# Designing a minibinder for a bacterial HD domain-containing protein

Target sequence: MSSGLSQRFEDALTFTARLHATQTRKGTEIPYIAHLLAVASLVITHGGDQDEAIAGLFHDTIEDQGGRPTWEMIRAQFGERVAAIIDGCTDTDVQLKPPWRERKERYLHHLRAASPSVKLVAAAVCEV

Starting minibinder: MLKKAIKFFKENPKLAKKEYKEEFGEEFVPENFEKILENMDEPESKREFAQILVEMAKKERKEIQ

Folding the sequences together gives this model.
């Protein structure tokens, strides 16, 4: 099988461009797609595979655009692995202002439990 | 939740170094770890922290296989 990117990645580029077409970076006029392209580029540069790069393009979908219905569309079109990585990047349980000790344990647990693919995408998001 | 975990580490650099070392080992806690966390608004520090996560991911992937 050939390595690298394929039609699936091209389709993901189109999908995310449409999904975020009117969105900008918070507090700027910069189109949000610039952020997503930078994330995907870094995932690839760090040795991520196609699914990980695609997940980078979609990493904010549940939180920012479309929610679970859009996530289901992505799962159906791009596969379970892409969907699982997006889910792992999403903040799904938020307790406002919990005690400091509880926050520490939760944050260490999530970092420990995050899959290697989720860590790669998160690293790219941090770097951008 | 991972984005919030990273934010927590950025806001608590000395605590983060100790806890990160205990959890993940000295291999992922470079000498300048606190400086990296204190300067996470700077592109170079973001890149350095991201590389730590990348190396952690690669090690875990190898151990799983």

Every structure and binding outcome here comes from computational prediction rather than measurement.

## Variant 1

Problem: Briefly, what does K3F/E19W do to predicted binding?

Solution: It improves it greatly, and this variant becomes the current lead. In binder helix 1, Lys3 forms salt bridges with target Asp60 and Glu63, whereas Phe3 nestles against target Cys89, Asp91, Ala122 and Val125. In helix 2, Trp19 gives up Glu19's salt bridge to target Lys104 but lies along Arg103, Lys104 and Leu108. Burying aromatic rings against nonpolar surface, including the stems of charged side chains, plausibly outweighs the lost ion pairs, though neither substitution can be credited alone.

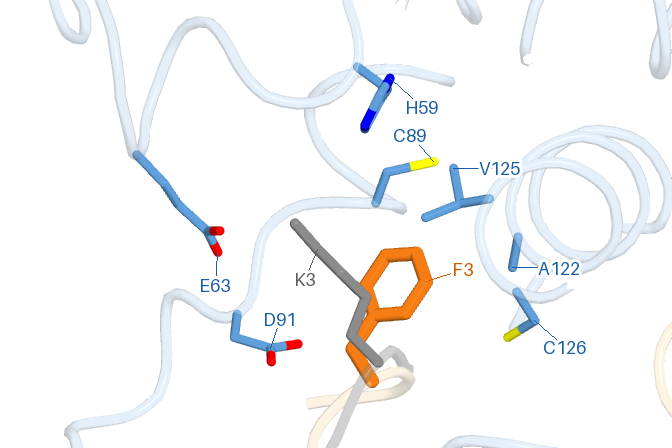
K3F, with the old side chain gray, the new one orange, and target residues including Glu63, Cys89, Ala122 and Val125 blue. In every panel, a dashed line is a polar contact in that particular model; a bond that most other predictions lack is treated as absent in the text.

## Variant 2

Problem: Does K7E/K58E make the current lead less effective at binding in the model?

Solution: Yes, far less effective, and no reliable binding pose emerges. In the current lead, binder Lys7 (helix 1) has no stable target contact and Lys58 (helix 4) only grazes target His46. These contacts do not explain the loss, though the added negative charge may matter.

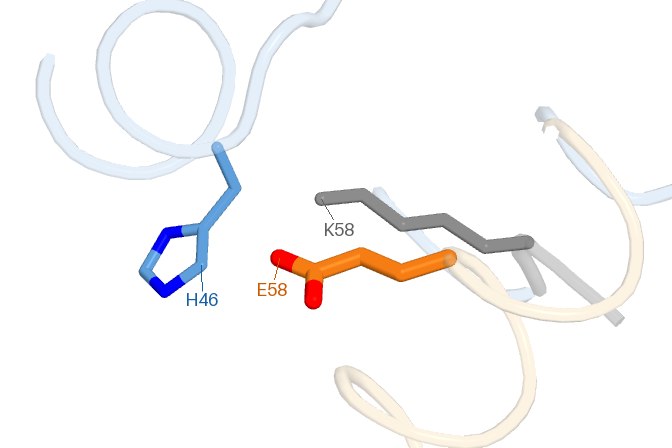
K58E beside target His46.

## Variant 3

Problem: Is K7E/E42K predicted to bind better than, worse than, or the same as the current lead?

Solution: About the same, so the current lead stays. Neither binder position 7 nor loop position 42 touches the target consistently, before or after. Tolerance of K7E here casts suspicion on K58E in variant 2, unless E42K compensates by restoring the net charge.

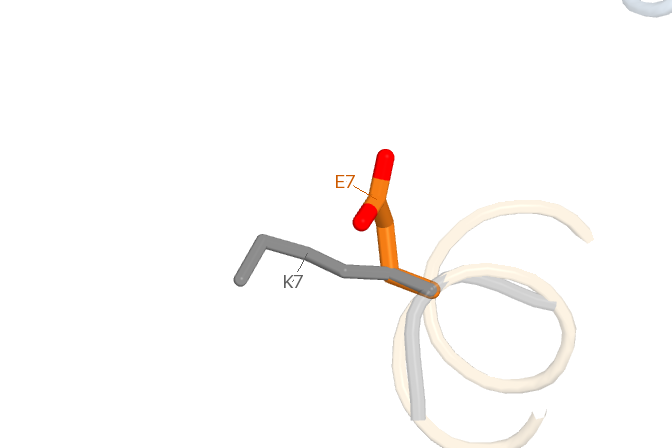
K7E, with no target residue near enough to draw.

## Variant 4

Problem: How does F8L/K58E affect predicted binding?

Solution: It impairs it severely, leaving the pose uncertain. Binder Phe8, in helix 1, rests against target Trp100, Arg103 and Tyr107, and leucine lacks the broad ring that suits this aromatic patch. However, K58E also appears in variant 2 and could be responsible.

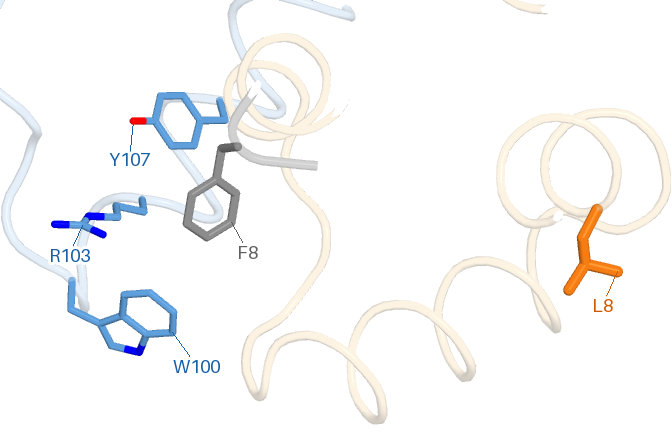
F8L overlaid on the current lead's pose, near target Trp100, Arg103 and Tyr107.

## Variant 5

Problem: Does F9M/E60I weaken predicted binding?

Solution: Yes, greatly, and the model finds no dependable pose. Binder Phe9 (helix 1) contacts target Tyr107, while binder Glu60 (helix 4) forms a salt bridge with target Lys119. Flexible methionine replaces a rigid ring and isoleucine cannot pair with a charge, so either may contribute.

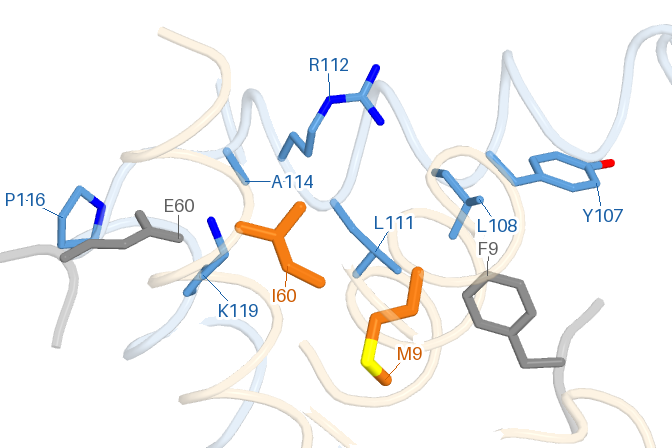
F9M/E60I overlaid on the current lead's pose, near target Tyr107, Leu111, Pro116 and Lys119.

## Variant 6

Problem: Compared with the current lead, is F3K/E60Y expected to bind better, worse or the same?

Solution: Far worse, with no trustworthy pose. Restoring binder Lys3 removes the ring from target Cys89, Ala122 and Val125, and binder Tyr60 has no negative charge to offer target Lys119. Both losses are plausible causes.

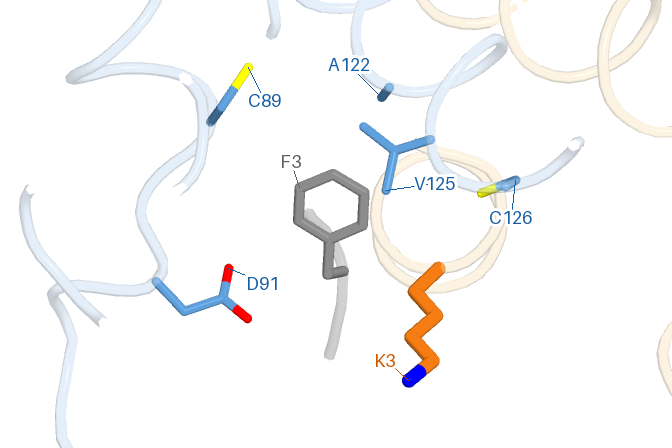
F3K overlaid on the current lead's pose, near target Cys89, Asp91, Ala122 and Val125.

## Variant 7

Problem: In short, what happens to modelled binding with K46I/L53F?

Solution: It falls sharply, and the binder's placement becomes unclear. In binder helix 4, Lys46 touches target Glu127 and hydrogen-bonds to the backbone of Val128, which an isoleucine side chain cannot do. Binder Leu53 sits against target Ala123, where phenylalanine may be too bulky.

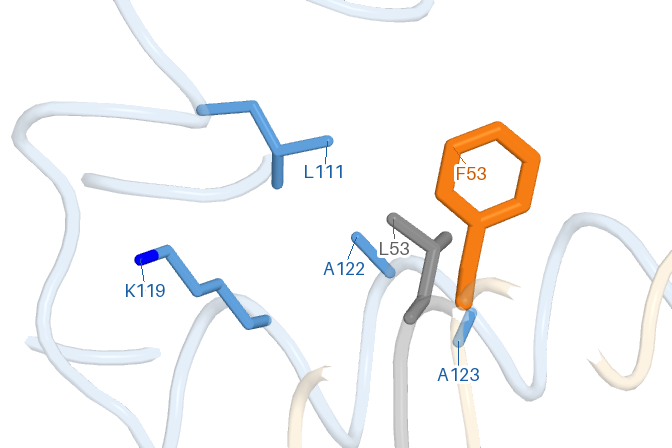
L53F among target Leu111, Lys119, Ala122 and Ala123.

## Variant 8

Problem: Does F8N/A50D render the binder less effective in the prediction?

Solution: Yes, far less effective, without a settled pose. Small, polar Asn8 replaces the binder ring that meets target Trp100 and Tyr107. Binder Ala50, in helix 4, lies against target Ala123 and Glu127, so aspartate could bring both crowding and charge repulsion.

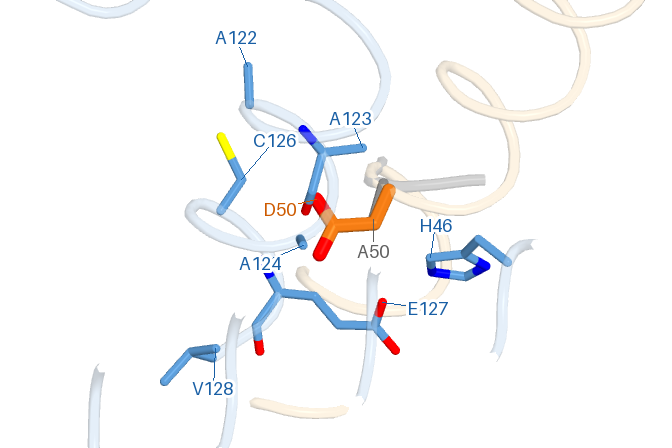
A50D overlaid on the current lead's pose, near target Ala123, Cys126 and Glu127.

## Variant 9

Problem: Is Y20V/E31K better, worse or the same for predicted binding?

Solution: Better, and it becomes the current lead, retaining K3F/E19W. In binder helix 2, Tyr20 leans on target Leu111, whereas Val20 only brushes Leu108 and Leu111. Binder loop position 31 makes no lasting contact with either side chain. Elsewhere, binder Met56 now reaches target Leu111 and binder Leu53 reaches target Ala122, although binder Leu2 loses a backbone hydrogen bond to target Asp91. The smaller valine may let helix 4 settle closer, but the charge reversal could also help.

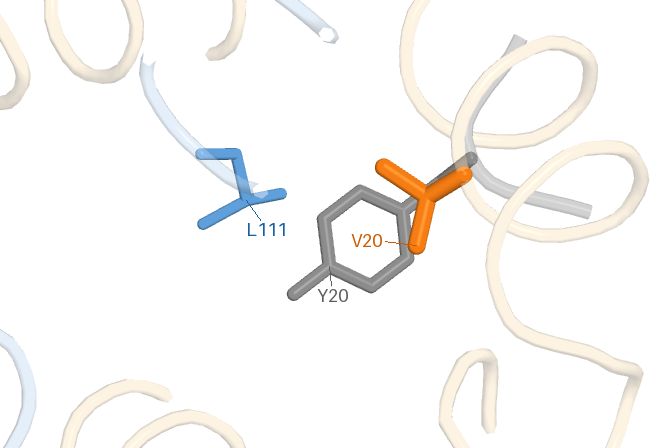
Y20V beside target Leu111.

## Variant 10

Problem: Briefly, how does E23L/E60Y change predicted binding?

Solution: It impairs it greatly, and no credible pose remains. Binder Glu23, in helix 2, touches target Leu108 and holds Arg112 through a salt bridge and a backbone hydrogen bond. Binder Glu60 pairs with target Lys119. Neutralizing both glutamates probably leaves these positive charges without partners.

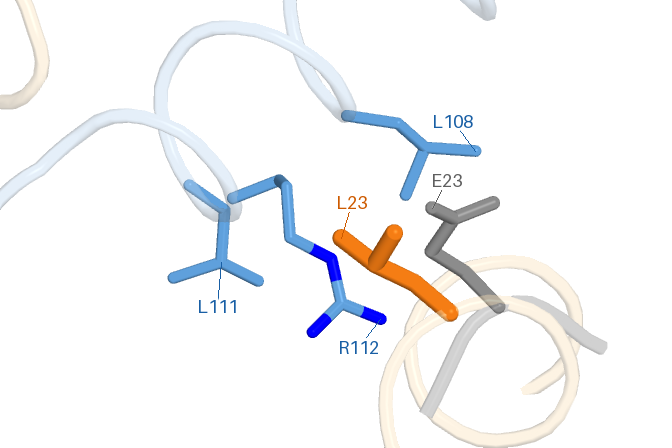
E23L overlaid on the current lead's pose, near target Leu108, Leu111 and Arg112.

## Variant 11

Problem: Does K58H/R61M reduce computed binding?

Solution: Yes, it does, so the current lead stays. Binder His58 gains a hydrogen bond to the backbone of target His46. Binder Arg61, in helix 4, forms a salt bridge with target Glu52 and a hydrogen bond with Ser117, despite lying near positively charged Arg81. Met61 keeps only its contact with target Pro116. The lost polar interactions seem to outweigh the new one.

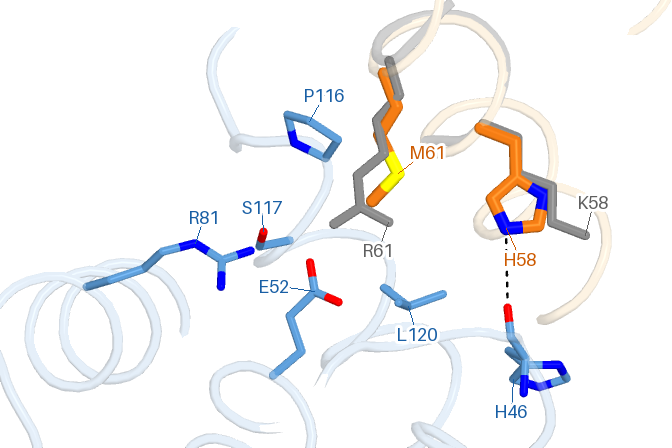
K58H/R61M near target His46, Glu52, Arg81, Pro116 and Ser117.

## Variant 12

Problem: Is K46Y/R47T expected to bind better than, worse than, or as well as the current lead?

Solution: Far worse, and its pose is unresolved. Binder Lys46 and Arg47, both in helix 4, lie against target Glu127, and Lys46 also hydrogen-bonds to the target's Val128 backbone. Tyrosine and threonine remove the positive charge that presumably suits this acidic spot.

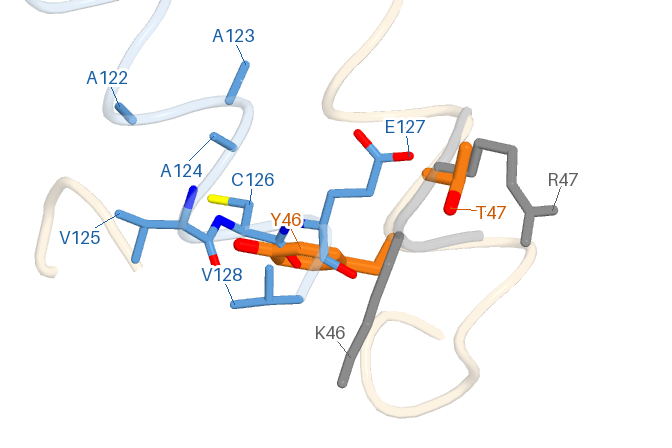
K46Y/R47T overlaid on the current lead's pose, near target Cys126, Glu127 and Val128.

## Variant 13

Problem: What is the predicted effect of F3L/E23R on binding?

Solution: A large impairment. Binder Leu3 still meets target Ala122 and Val125 but no longer reaches Cys89. Binder Arg23 forms a salt bridge with target Glu105 and loses Glu23's bonds to target Arg112. A less completely filled pocket and a like charge near Arg112 could both contribute, and the new ion pair does not make up the difference.

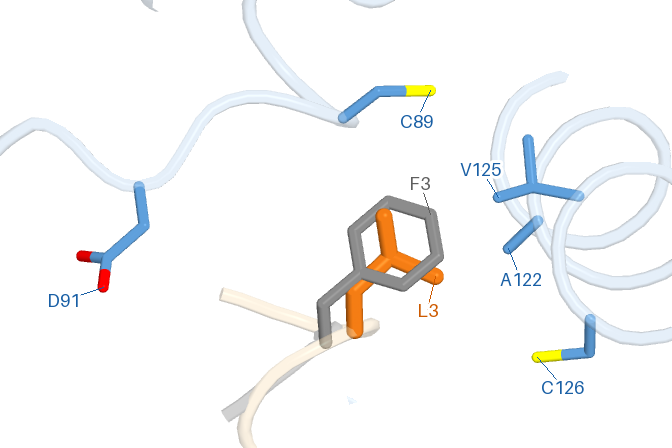
F3L among target Cys89, Asp91, Ala122 and Val125.

## Variant 14

Problem: Does M1R/R61Y make the binder less effective in the model?

Solution: Yes, far less effective. At the binder's N-terminus, Arg1 keeps Met1's contacts with target Asp91 and His110 and adds a hydrogen bond to the Asp87 backbone. Binder Tyr61 hydrogen-bonds to target Glu52 and Ser117 but cannot form a salt bridge. As in variant 11, the missing charge at position 61 is a suspect, although the surviving contacts leave the size of the drop unexplained.

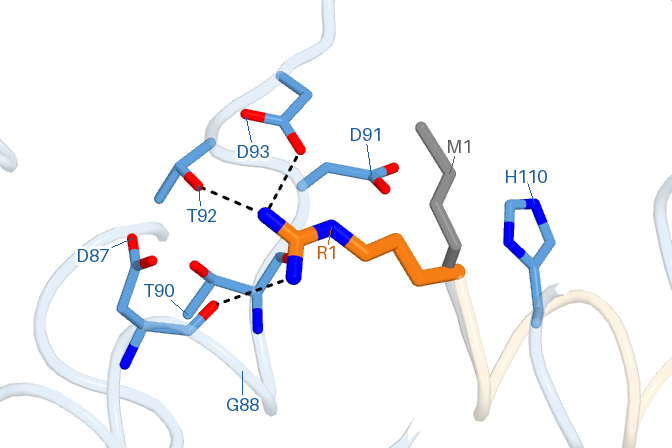
M1R near target Asp87, Asp91 and His110.

## Variant 15

Problem: Does E23Q/R61T leave predicted binding better, worse or the same?

Solution: Far worse. Binder Gln23 resembles glutamate in shape, yet only skims target Arg112. Short binder Thr61 loses target Glu52 and Ser117 and scarcely reaches Pro116. The salt bridge from binder Glu22 to target Lys104 also disappears. Polarity without charge appears insufficient at one or both substituted positions.

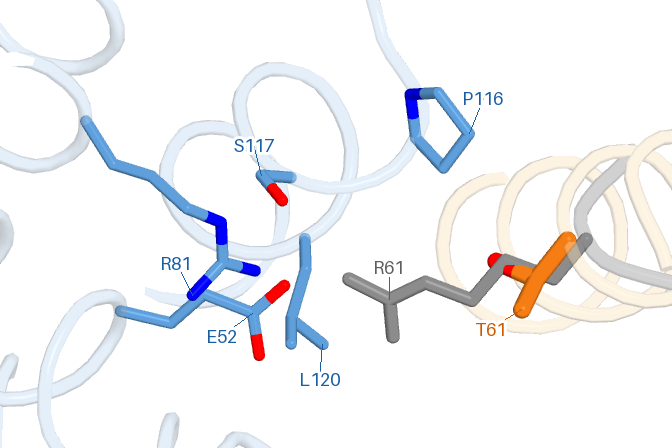
R61T near target Glu52, Arg81, Pro116 and Ser117.

## Variant 16

Problem: In brief, what does K4Y/E60L do to computed binding?

Solution: It impairs it greatly. In binder helix 1, Tyr4 touches target Asp91 and Val94 but loses Lys4's hydrogen bond to the Val94 backbone. Binder Leu60 leaves target Lys119 for Ser115 and Pro116. Every replacement of Glu60 accompanies a large predicted loss, suggesting that its salt bridge matters, though it is never changed alone.

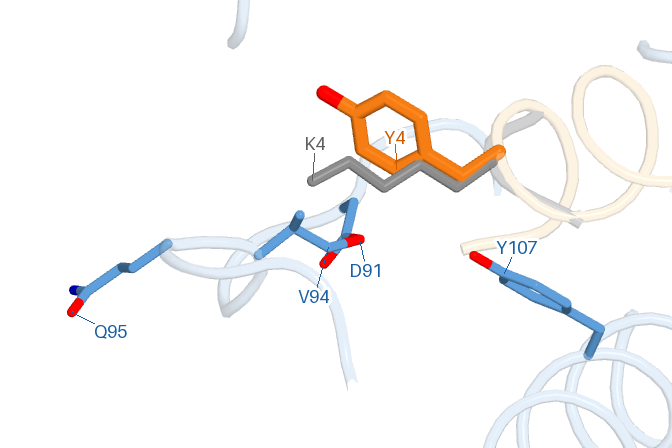
K4Y near target Asp91, Val94, Gln95 and Tyr107.

## What this target wants from a binder

The best design is variant 9, which carries K3F/E19W/Y20V/E31K and is predicted to bind far better than the starting minibinder, with a confidently modelled interface.

Final sequence: MLFKAIKFFKENPKLAKKWVKEEFGEEFVPKNFEKILENMDEPESKREFAQILVEMAKKERKEIQ

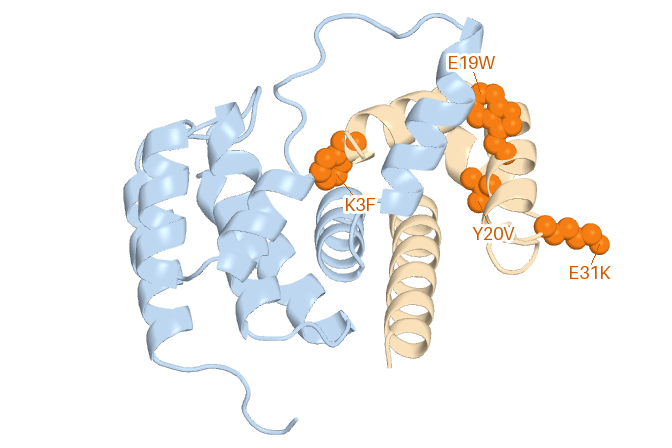
The final complex, with the target pale blue, the binder pale orange and the substituted side chains as orange spheres.

Because substitutions always come in pairs, preferences at single positions are inferences. The predictions favor aromatic rings at the center of the interface: binder Phe3 against target Cys89, Ala122 and Val125, binder Phe8 and Phe9 around target Tyr107, and binder Trp19 along target Arg103, Lys104 and Leu108. They also favor modest nonpolar side chains where space seems limited, with binder Val20 near target Leu111, and binder Ala50 and Leu53 against target Ala123.

Around this core, the predictions favor complementary charges. Binder Glu23 and Glu60 pair with target Arg112 and Lys119, binder Arg61 pairs with target Glu52, and binder Lys46 and Arg47 face target Glu127.

They disfavor shrinking the aromatic rings, neutralizing or reversing those charges, crowding binder positions 50 and 53, and possibly placing glutamate at binder position 58. In these variants, a new hydrogen bond or nonpolar contact does not rescue a lead that has lost one of those salt bridges.